# Minibinder variants against pancreatic adenocarcinoma up-regulated factor

The target was pancreatic adenocarcinoma up-regulated factor from Lagomorpha, and the sequence used may be only one domain of it. All structures and outcomes below were computed by a structure prediction model; none was measured in an assay.

Target sequence: MLLLLLALALLGTPASWAETMYGLQGEKFFSTYVDEDYDIRAVRITTNLLGQIQSIQVKVGWVWDAVYGTTGWKTQELILQPEEHITSVQGQYLLKIWRLTLCTNHSRCVEFGKAAGKPFSALPTEDGQVLKGIFGFLASPGFRSIGFRWGPLLAESLPGPACNSTQ

The site was built mostly from loops. One stretch was acidic and aromatic: Tyr33, Asp35, Glu36, Asp37 and Tyr38. Beside it lay Trp62 with Gly61 and Val63, the strand residue Arg41, and a loop running from Leu80 through Pro82 to Glu83. Ala155, Glu156 and Pro159 lined another edge.

The binder was an 84-residue minibinder that met this site with its helices 2 and 3. In the starting model, its Lys41, Lys60 and Arg64 faced the target's acidic loop, Phe34 sat among Tyr38, Trp62 and Val63, and Asp67 paired with Arg41. Trp71 and Tyr72 lay against the Pro82 loop. Each variant was built on the incumbent, the best design so far.

Starting binder sequence: MSPFEQMLALLNRLIALSKMEPSPEVDAESARAFARHKDLKAEYGASLSEEEKRILDEAKKELRRADRGYWYRKAAQAAASGSQ

Modelled complex:
């Protein structure tokens, strides 16, 4: 615990940039893949029969990252539209993570899991940031805690055509 | 082929695929090319010269442009199918 907290602090995060975790600390840390050139394009979450979240997987660019967690009963996907990014997360935990609600810059929210326990809201520390990754501690099964990596929109070249209309 | 040449070829392949009509076959090929490029970058990226990095960055800019077009066309296909 102490070494992990020291390592996070020593990674050069100013106090205003410290990443927050929601839930209880555990021993099995996970962190989703983050790419310098591509953002999350989809999220896949599996729940068990009680509606508790059992696994999380993100798609970055064209590639699905590893599945974190265990298999469950029902899988839901949030497939992001072009220029759509996740800008806030709400959730609930009761000893484990039960619900996550992912909200986008397209004014839509998708709920995963059932309501249980204490609510939380996760927002970026700076305006205009979008979700880059998900991390936390695994349980057996499900998630002990969860946190979110926020970052700026990827840099773009000078404006080009939004759609190809002149072939 | 050197690792640099392989990376550039994969970016150029991704650009070409992104100009095609969206399909599951194009998606699968793009995923394979992207995964291969990601692996090469992880293994050899630190050893690239500044000129090699500059050339790859220019290709990435072109790819982001083509990929945006592909993504919009794919979204339009899905909307048309979902209107059934």
């Amino acid at each position: 615990m102490l070494l992990l907290l020291l390592a996070l602090a020593l990674l050069g995060t100013p106090a205003s940039w410290a990443e927050t975790m929601y839930g209880l600390q555990g021993e099995k840390f996970f962190s989703t893949y983050v790419d310098e050139d591509y953002d999350i394009r989809a999220v896949r979450i599996t729940t068990n029969l009680l509606g508790q979240i059992q696994s999380i997987q993100v798609k970055v660019g064209w590639v699905w990252d590893a599945v974190y967690g265990t298999t469950g009963w029902k899988t839901q996907e949030l497939i992001l539209q072009p220029e759509e990014h996740i800008t806030s997360v709400q959730g609930q935990y009761l000893l484990k993570i039960w619900r996550l609600t992912l909200c986008t810059n397209h004014s839509r929210c998708v709920e995963f899991g059932k309501a249980a326990g204490k609510p939380f809201s996760a927002l970026p520390t700076e305006d205009g940031q979008v979700l880059k990754g998900i991390f936390g501690f695994l349980a057996s099964p499900g998630f002990r805690s969860i946190g979110f990596r926020w970052g700026p929109l990827l840099a773009e070249s000078l404006p080009g055509p939004a759609c190809n209309s002149t072939q | 082929m050197s690792p640099f040449e392989q990376m550039l070829a994969l970016l150029n392949r991704l650009i070409a695929l992104s100009k095609m009509e969206p399909s599951p076959e194009v998606d699968a090929e793009s995923a394979r090319a992207f995964a291969r490029h990601k692996d090469l970058k992880a293994e050899y990226g630190a050893s690239l010269s500044e000129e090699e990095k500059r050339i790859l960055d220019e290709a990435k800019k072109e790819l982001r442009r083509a990929d945006r077009g592909y993504w919009y066309r794919k979204a339009a296909q899905a909307a048309a199918s979902g209107s059934q």

**Variant 1.** This variant carried R73K, in helix 3. R73K was predicted to leave binding to the target unchanged, and the incumbent stayed as it was. Arg73 had made no steady contact with the target, and neither did Lys73. The swap also kept the positive charge, so little was likely to change at the interface.

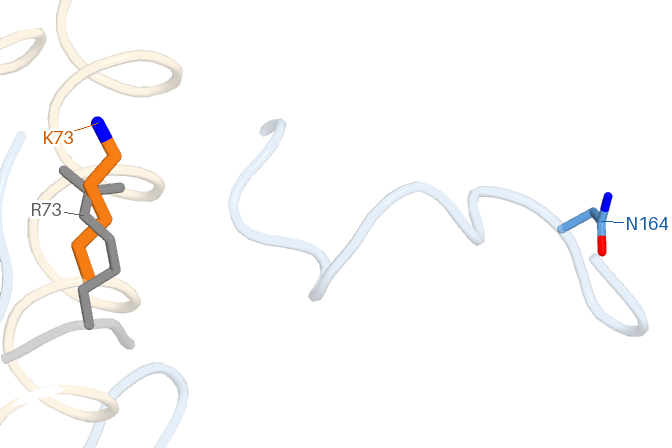
Close-up of R73K near the target's Asn164, with the old side chain gray, the new one orange and the target blue. Throughout, dashed lines are the polar contacts of just the one model drawn; a bond that most other predictions lack is treated as absent in the text.

**Variant 2.** This variant joined D27T in helix 2 to R64Q in helix 3. Put simply, D27T/R64Q was predicted to make the binder stick to the target much less tightly, and it was not kept. Asp27 had only grazed Trp62, while Arg64 had formed a salt bridge with the target's Asp37. The model found no reliable placement for the new binder, so its contacts could not be read. Loss of the charge at position 64 may have contributed, but the two substitutions were not separated.

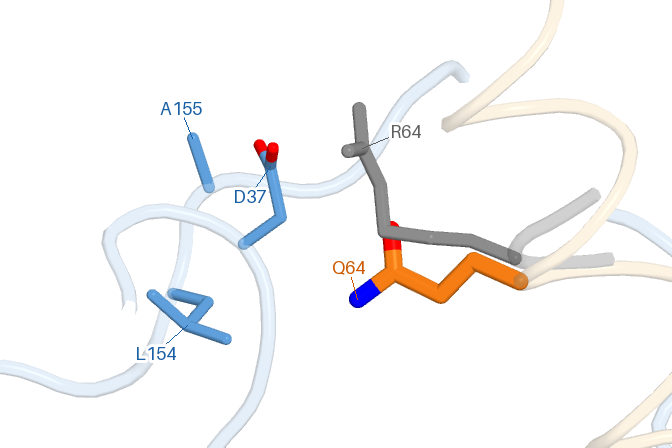
Close-up of R64Q, laid onto the earlier pose, near the target's Asp37, Leu154 and Ala155.

**Variant 3.** Two helix 3 positions changed together here, D67Y and W71M. It seemed from the prediction that the D67Y/W71M variant bound about as strongly as the incumbent, which was retained. Asp67 had paired with Arg41 and lain against Trp62; Tyr67 kept only the Trp62 contact. Trp71 had covered Arg41, Gln81 and Pro82, whereas Met71 reached only Pro82. The binder's Lys60 also lost its salt bridge with Glu36. Aromatic contact between Tyr67 and Trp62 may have offset some of these losses.

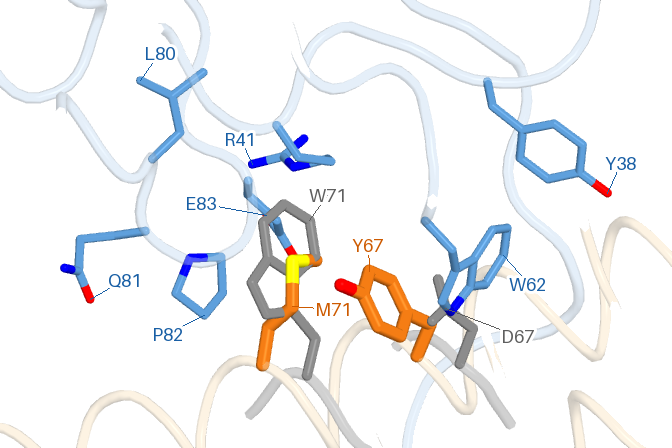
Close-up of D67Y and W71M near the target's Arg41, Trp62 and Pro82.

**Variant 4.** The single substitution was Y72R, in helix 3. Y72R was predicted to strengthen binding to the target, and it became the new incumbent. Tyr72 had rested on Pro82 and Glu83. Arg72 still touched Pro82 and added a salt bridge with Glu83, a plausible source of the gain because the two side chains carry opposite charges. Nearby, contact with Trp62 passed from the binder's Asp67 to its Asp27.

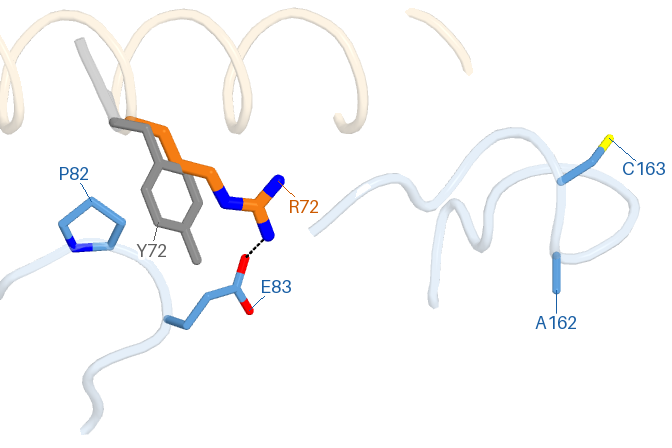
Close-up of Y72R near the target's Pro82 and Glu83.

**Variant 5.** K41R in helix 2 was combined with K61R in helix 3. Put simply, K41R/K61R was predicted to make the binder stick to the target less tightly, and the incumbent stood. Lys41 had formed salt bridges with Asp35 and Asp37. Arg41 of the binder held both and gained a hydrogen bond to the target's Tyr33. Position 61 had no steady contact before or after. The contacts therefore did not explain the drop.

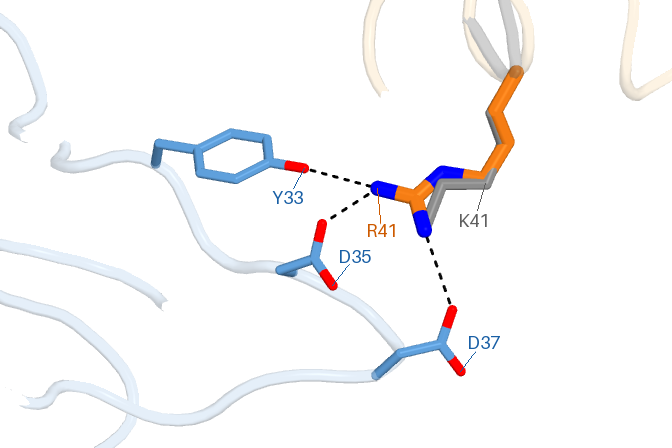
Close-up of K41R near the target's Tyr33, Asp35 and Asp37, with the old binder laid onto the new pose.

**Variant 6.** R64G was tried alone in helix 3. It seemed from the prediction that the R64G variant bound less strongly than the incumbent, so Arg64 was retained. Arg64 had formed a salt bridge with Asp37, while Gly64 only skimmed Glu156. The binder's Leu63 and Asp67 came to rest on Trp62, as its Asp27 and Tyr70 left it. Losing the charged side chain opposite Asp37 was the likeliest reason for the decline.

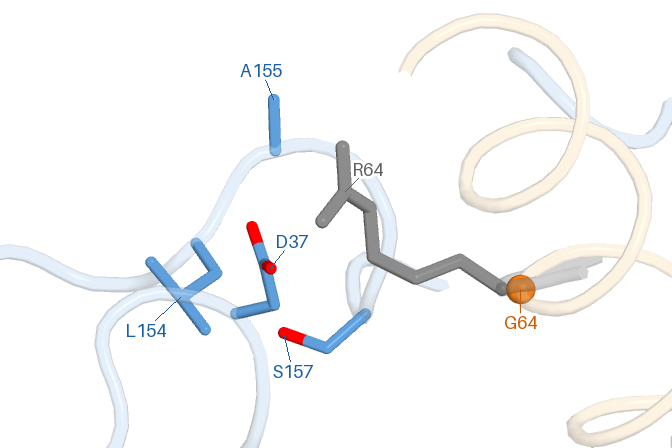
Close-up of R64G near the target's Asp37, Ala155 and Ser157.

**Variant 7.** This variant paired S30L in helix 2 with W71R in helix 3. S30L/W71R was predicted to strengthen binding to the target, and both substitutions were carried forward. Ser30 and Leu30 each sat against Trp62, but leucine offered a larger nonpolar surface, which may have helped. Arg71 of the binder kept contact with Arg41 and Pro82 but lost Gln81, and it placed two positive charges close together. The binder's Leu63 and Asp67 also moved onto Trp62, while Lys41 lost its salt bridge with Asp35. The share owed to each substitution was unknown.

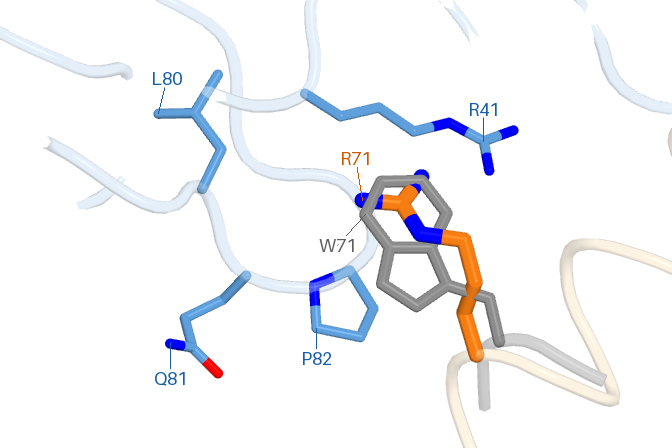
Close-up of W71R near the target's Arg41, Gln81 and Pro82.

**Variant 8.** The changes were R72H and A75V, both in helix 3. Put simply, R72H/A75V was predicted to make the binder stick to the target more tightly, and it became the incumbent. Arg72 gave up its salt bridge with Glu83, and His72 lay against Pro82 instead. Ala75 had only brushed Pro82; the bulkier Val75 made proper contact with it. That added nonpolar contact may have outweighed the lost charge pair, though the two changes were not tested apart.

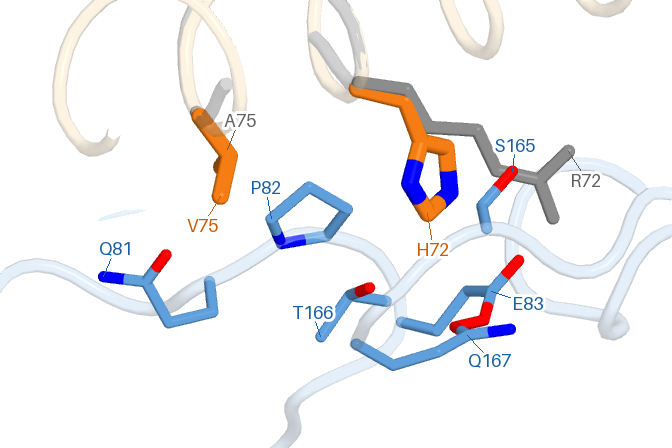
Close-up of R72H and A75V near the target's Pro82 and Glu83, with the old binder laid onto the new pose.

**Variant 9.** D67E changed one acidic residue of helix 3 into another. It seemed from the prediction that the D67E variant bound far less strongly than the incumbent, and Asp67 stayed. Asp67 had paired with Arg41, touched Trp62 and sat close to the like-charged Glu156. Glu67 kept the first two contacts and was no longer close to Glu156. The binder's Phe34 also gained contact with Gly61, and its Arg71 a hydrogen bond to the backbone of Leu80. None of this accounted for so large a fall.

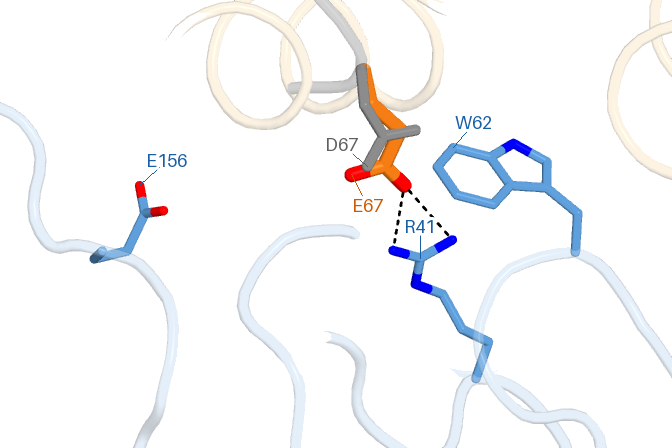
Close-up of D67E near the target's Arg41, Trp62 and Glu156.

**Variant 10.** The substitution was A35P, within helix 2. A35P was predicted to weaken binding to the target, and it was not kept. Ala35 had only grazed Val63, whereas Pro35 rested on it firmly. Elsewhere, the binder's His37 and Leu63 gained contact with Tyr38, and its Arg64 lost Glu156. Proline fits poorly inside a helix, so strain in the binder may have cost more than the new contacts returned.

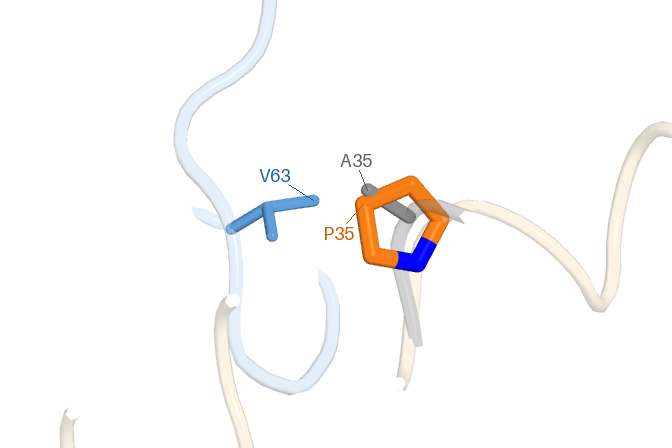
Close-up of A35P near the target's Val63.

**Variant 11.** D67N and R68L were introduced side by side in helix 3. Put simply, D67N/R68L was predicted to make the binder stick to the target less tightly, and the incumbent remained. Asp67 had paired with Arg41, and Arg68 had paired with Glu83 while touching Pro159. Neither Asn67 nor Leu68 made a steady contact, and the binder settled in a different pose. Removing two charges that had opposite partners on the target may have undermined the original placement.

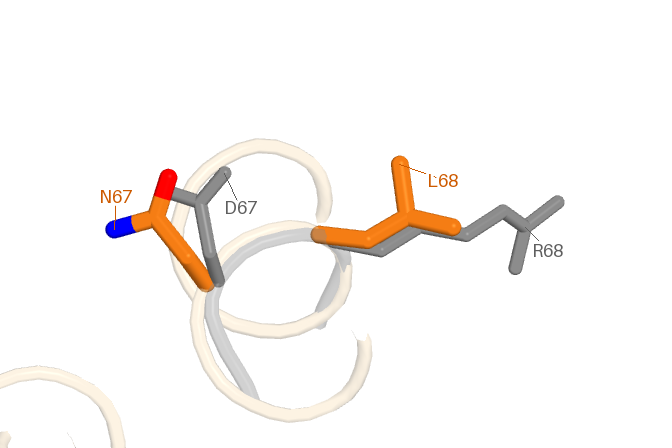
Close-up of D67N and R68L, with the old binder laid onto the new pose and no target residue close enough to be drawn.

**Variant 12.** This variant put phenylalanine at two helix 3 positions, D67F and R71F. It seemed from the prediction that the D67F/R71F variant bound far less strongly than the incumbent, and neither change was retained. Asp67 had held Arg41 and Trp62, and Arg71 had lain on Arg41 and Pro82. No trustworthy pose emerged, so the new contacts were unknown. Losing the acidic partner of Arg41 was one possible cause.

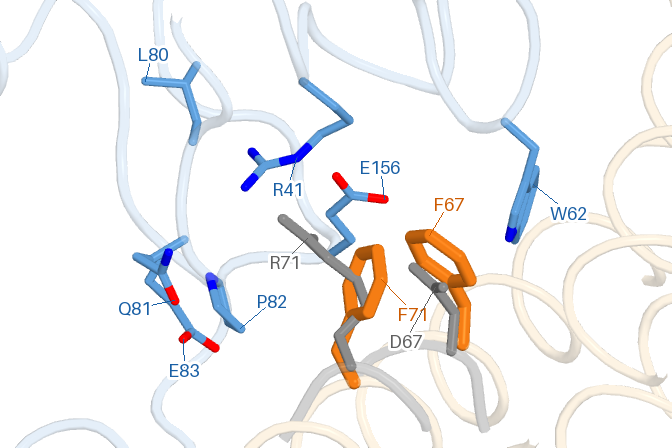
Close-up of D67F and R71F near the target's Arg41, Trp62 and Pro82.

**Variant 13.** K38F in helix 2 was joined with R68M in helix 3. K38F/R68M was predicted to weaken binding to the target greatly, and the incumbent held. Lys38 and Phe38 both rested on Tyr33. Arg68 had paired with Glu83 and touched Pro159, while Met68 lay on Pro82 and Glu83 without any charge to offer. The binder's Arg64 also lost contact with Glu156. The missing salt bridge may have mattered, but the blame could not be divided.

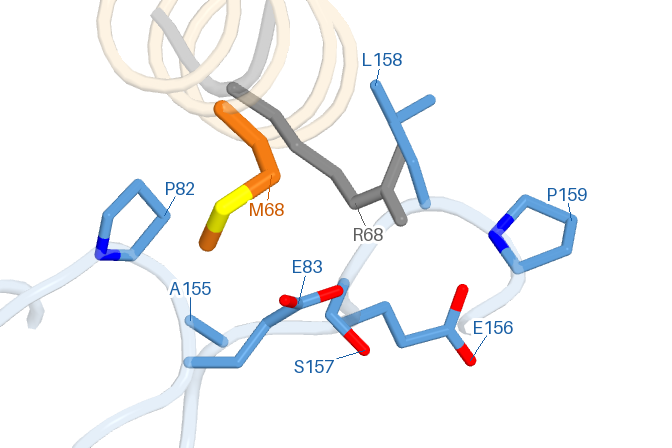
Close-up of R68M near the target's Pro82, Glu83 and Pro159.

**Variant 14.** The pair here was R71Q and V75A, in helix 3. Put simply, R71Q/V75A was predicted to make the binder stick to the target less tightly, and it was set aside. Arg71 had touched Arg41 and Pro82; Gln71 kept only Pro82. Ala75 still met Pro82, as Val75 had, but with a smaller side chain. Reduced nonpolar surface there may have been part of the cause.

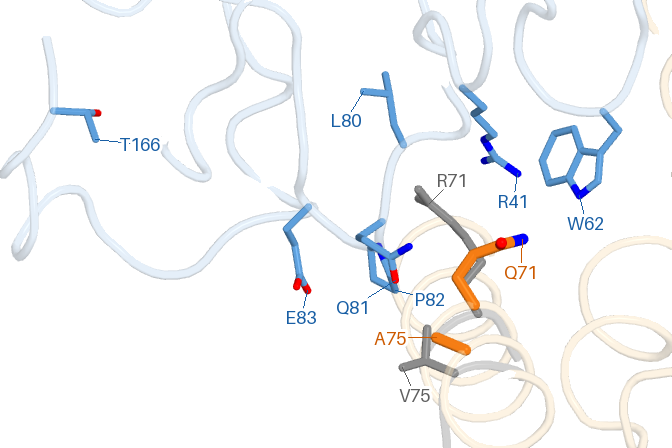
Close-up of R71Q and V75A near the target's Arg41, Gln81 and Pro82.

**Variant 15.** This variant combined R71E with V75T, again in helix 3. It seemed from the prediction that the R71E/V75T variant bound far less strongly than the incumbent, which was kept. Glu71 replaced a like-charge approach to Arg41 with a salt bridge and still touched Pro82. Thr75 only skimmed Gln81 and Pro82, where Val75 had packed. The binder's Phe34 and Leu63 gained contacts with Gly61 and Tyr38. Thr75's more polar side chain may have suited Pro82 less well, but that hardly explained the size of the loss.

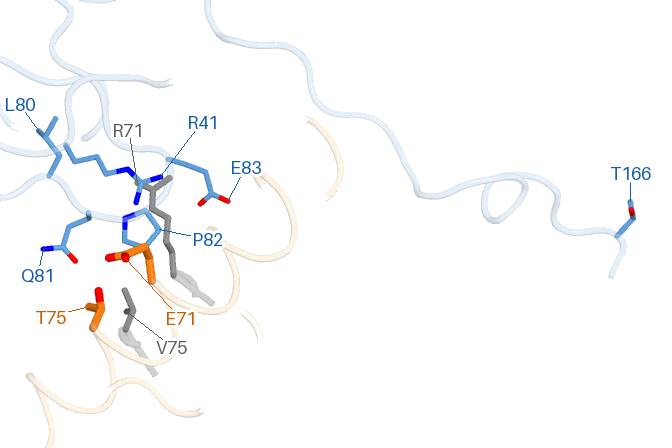
Close-up of R71E and V75T near the target's Arg41, Gln81 and Pro82.

The overall best was variant 8, which differed from the start by S30L, W71R, Y72H and A75V. It was predicted to bind far better than the starting design, with a confident modelled interface.

Final binder sequence: MSPFEQMLALLNRLIALSKMEPSPEVDAELARAFARHKDLKAEYGASLSEEEKRILDEAKKELRRADRGYRHRKVAQAAASGSQ

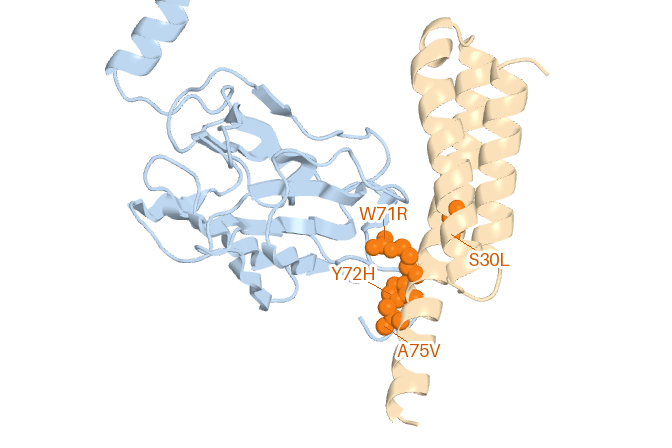
The whole final complex, with the target pale blue, the binder pale orange and the side chains that differ from the start shown as orange spheres.

## What this target wants from a binder

The predictions favored a binder that set positive charge against the acidic loop and nonpolar surface against Trp62 and Pro82. For the first, Lys41, Lys60 and Arg64 formed the charged face. Losing Arg64 was costly in the model even when it changed alone, and K41R brought no benefit in the one pair that included it.

Around Trp62, Phe34, Leu63 and Leu30 supplied nonpolar contact, although Leu30 was only tested alongside W71R. Position 35 was better left without proline. Asp67, which faced Arg41, was best kept in the final background: even glutamate was predicted to be much worse. Tyrosine had been tolerated there earlier, together with W71M.

At the Pro82 loop, valine was favored at position 75 and histidine at 72, though they arrived together. Arginine at 72 had also improved on tyrosine. Arg68 was worth keeping for Glu83, since both variants that removed it were predicted to be weaker, each with a second change. Arg71 was favored despite its closeness to Arg41; glutamine, glutamate and phenylalanine there all accompanied losses, again in pairs. The broader caution was that a new contact, even a salt bridge, did not guarantee a better prediction.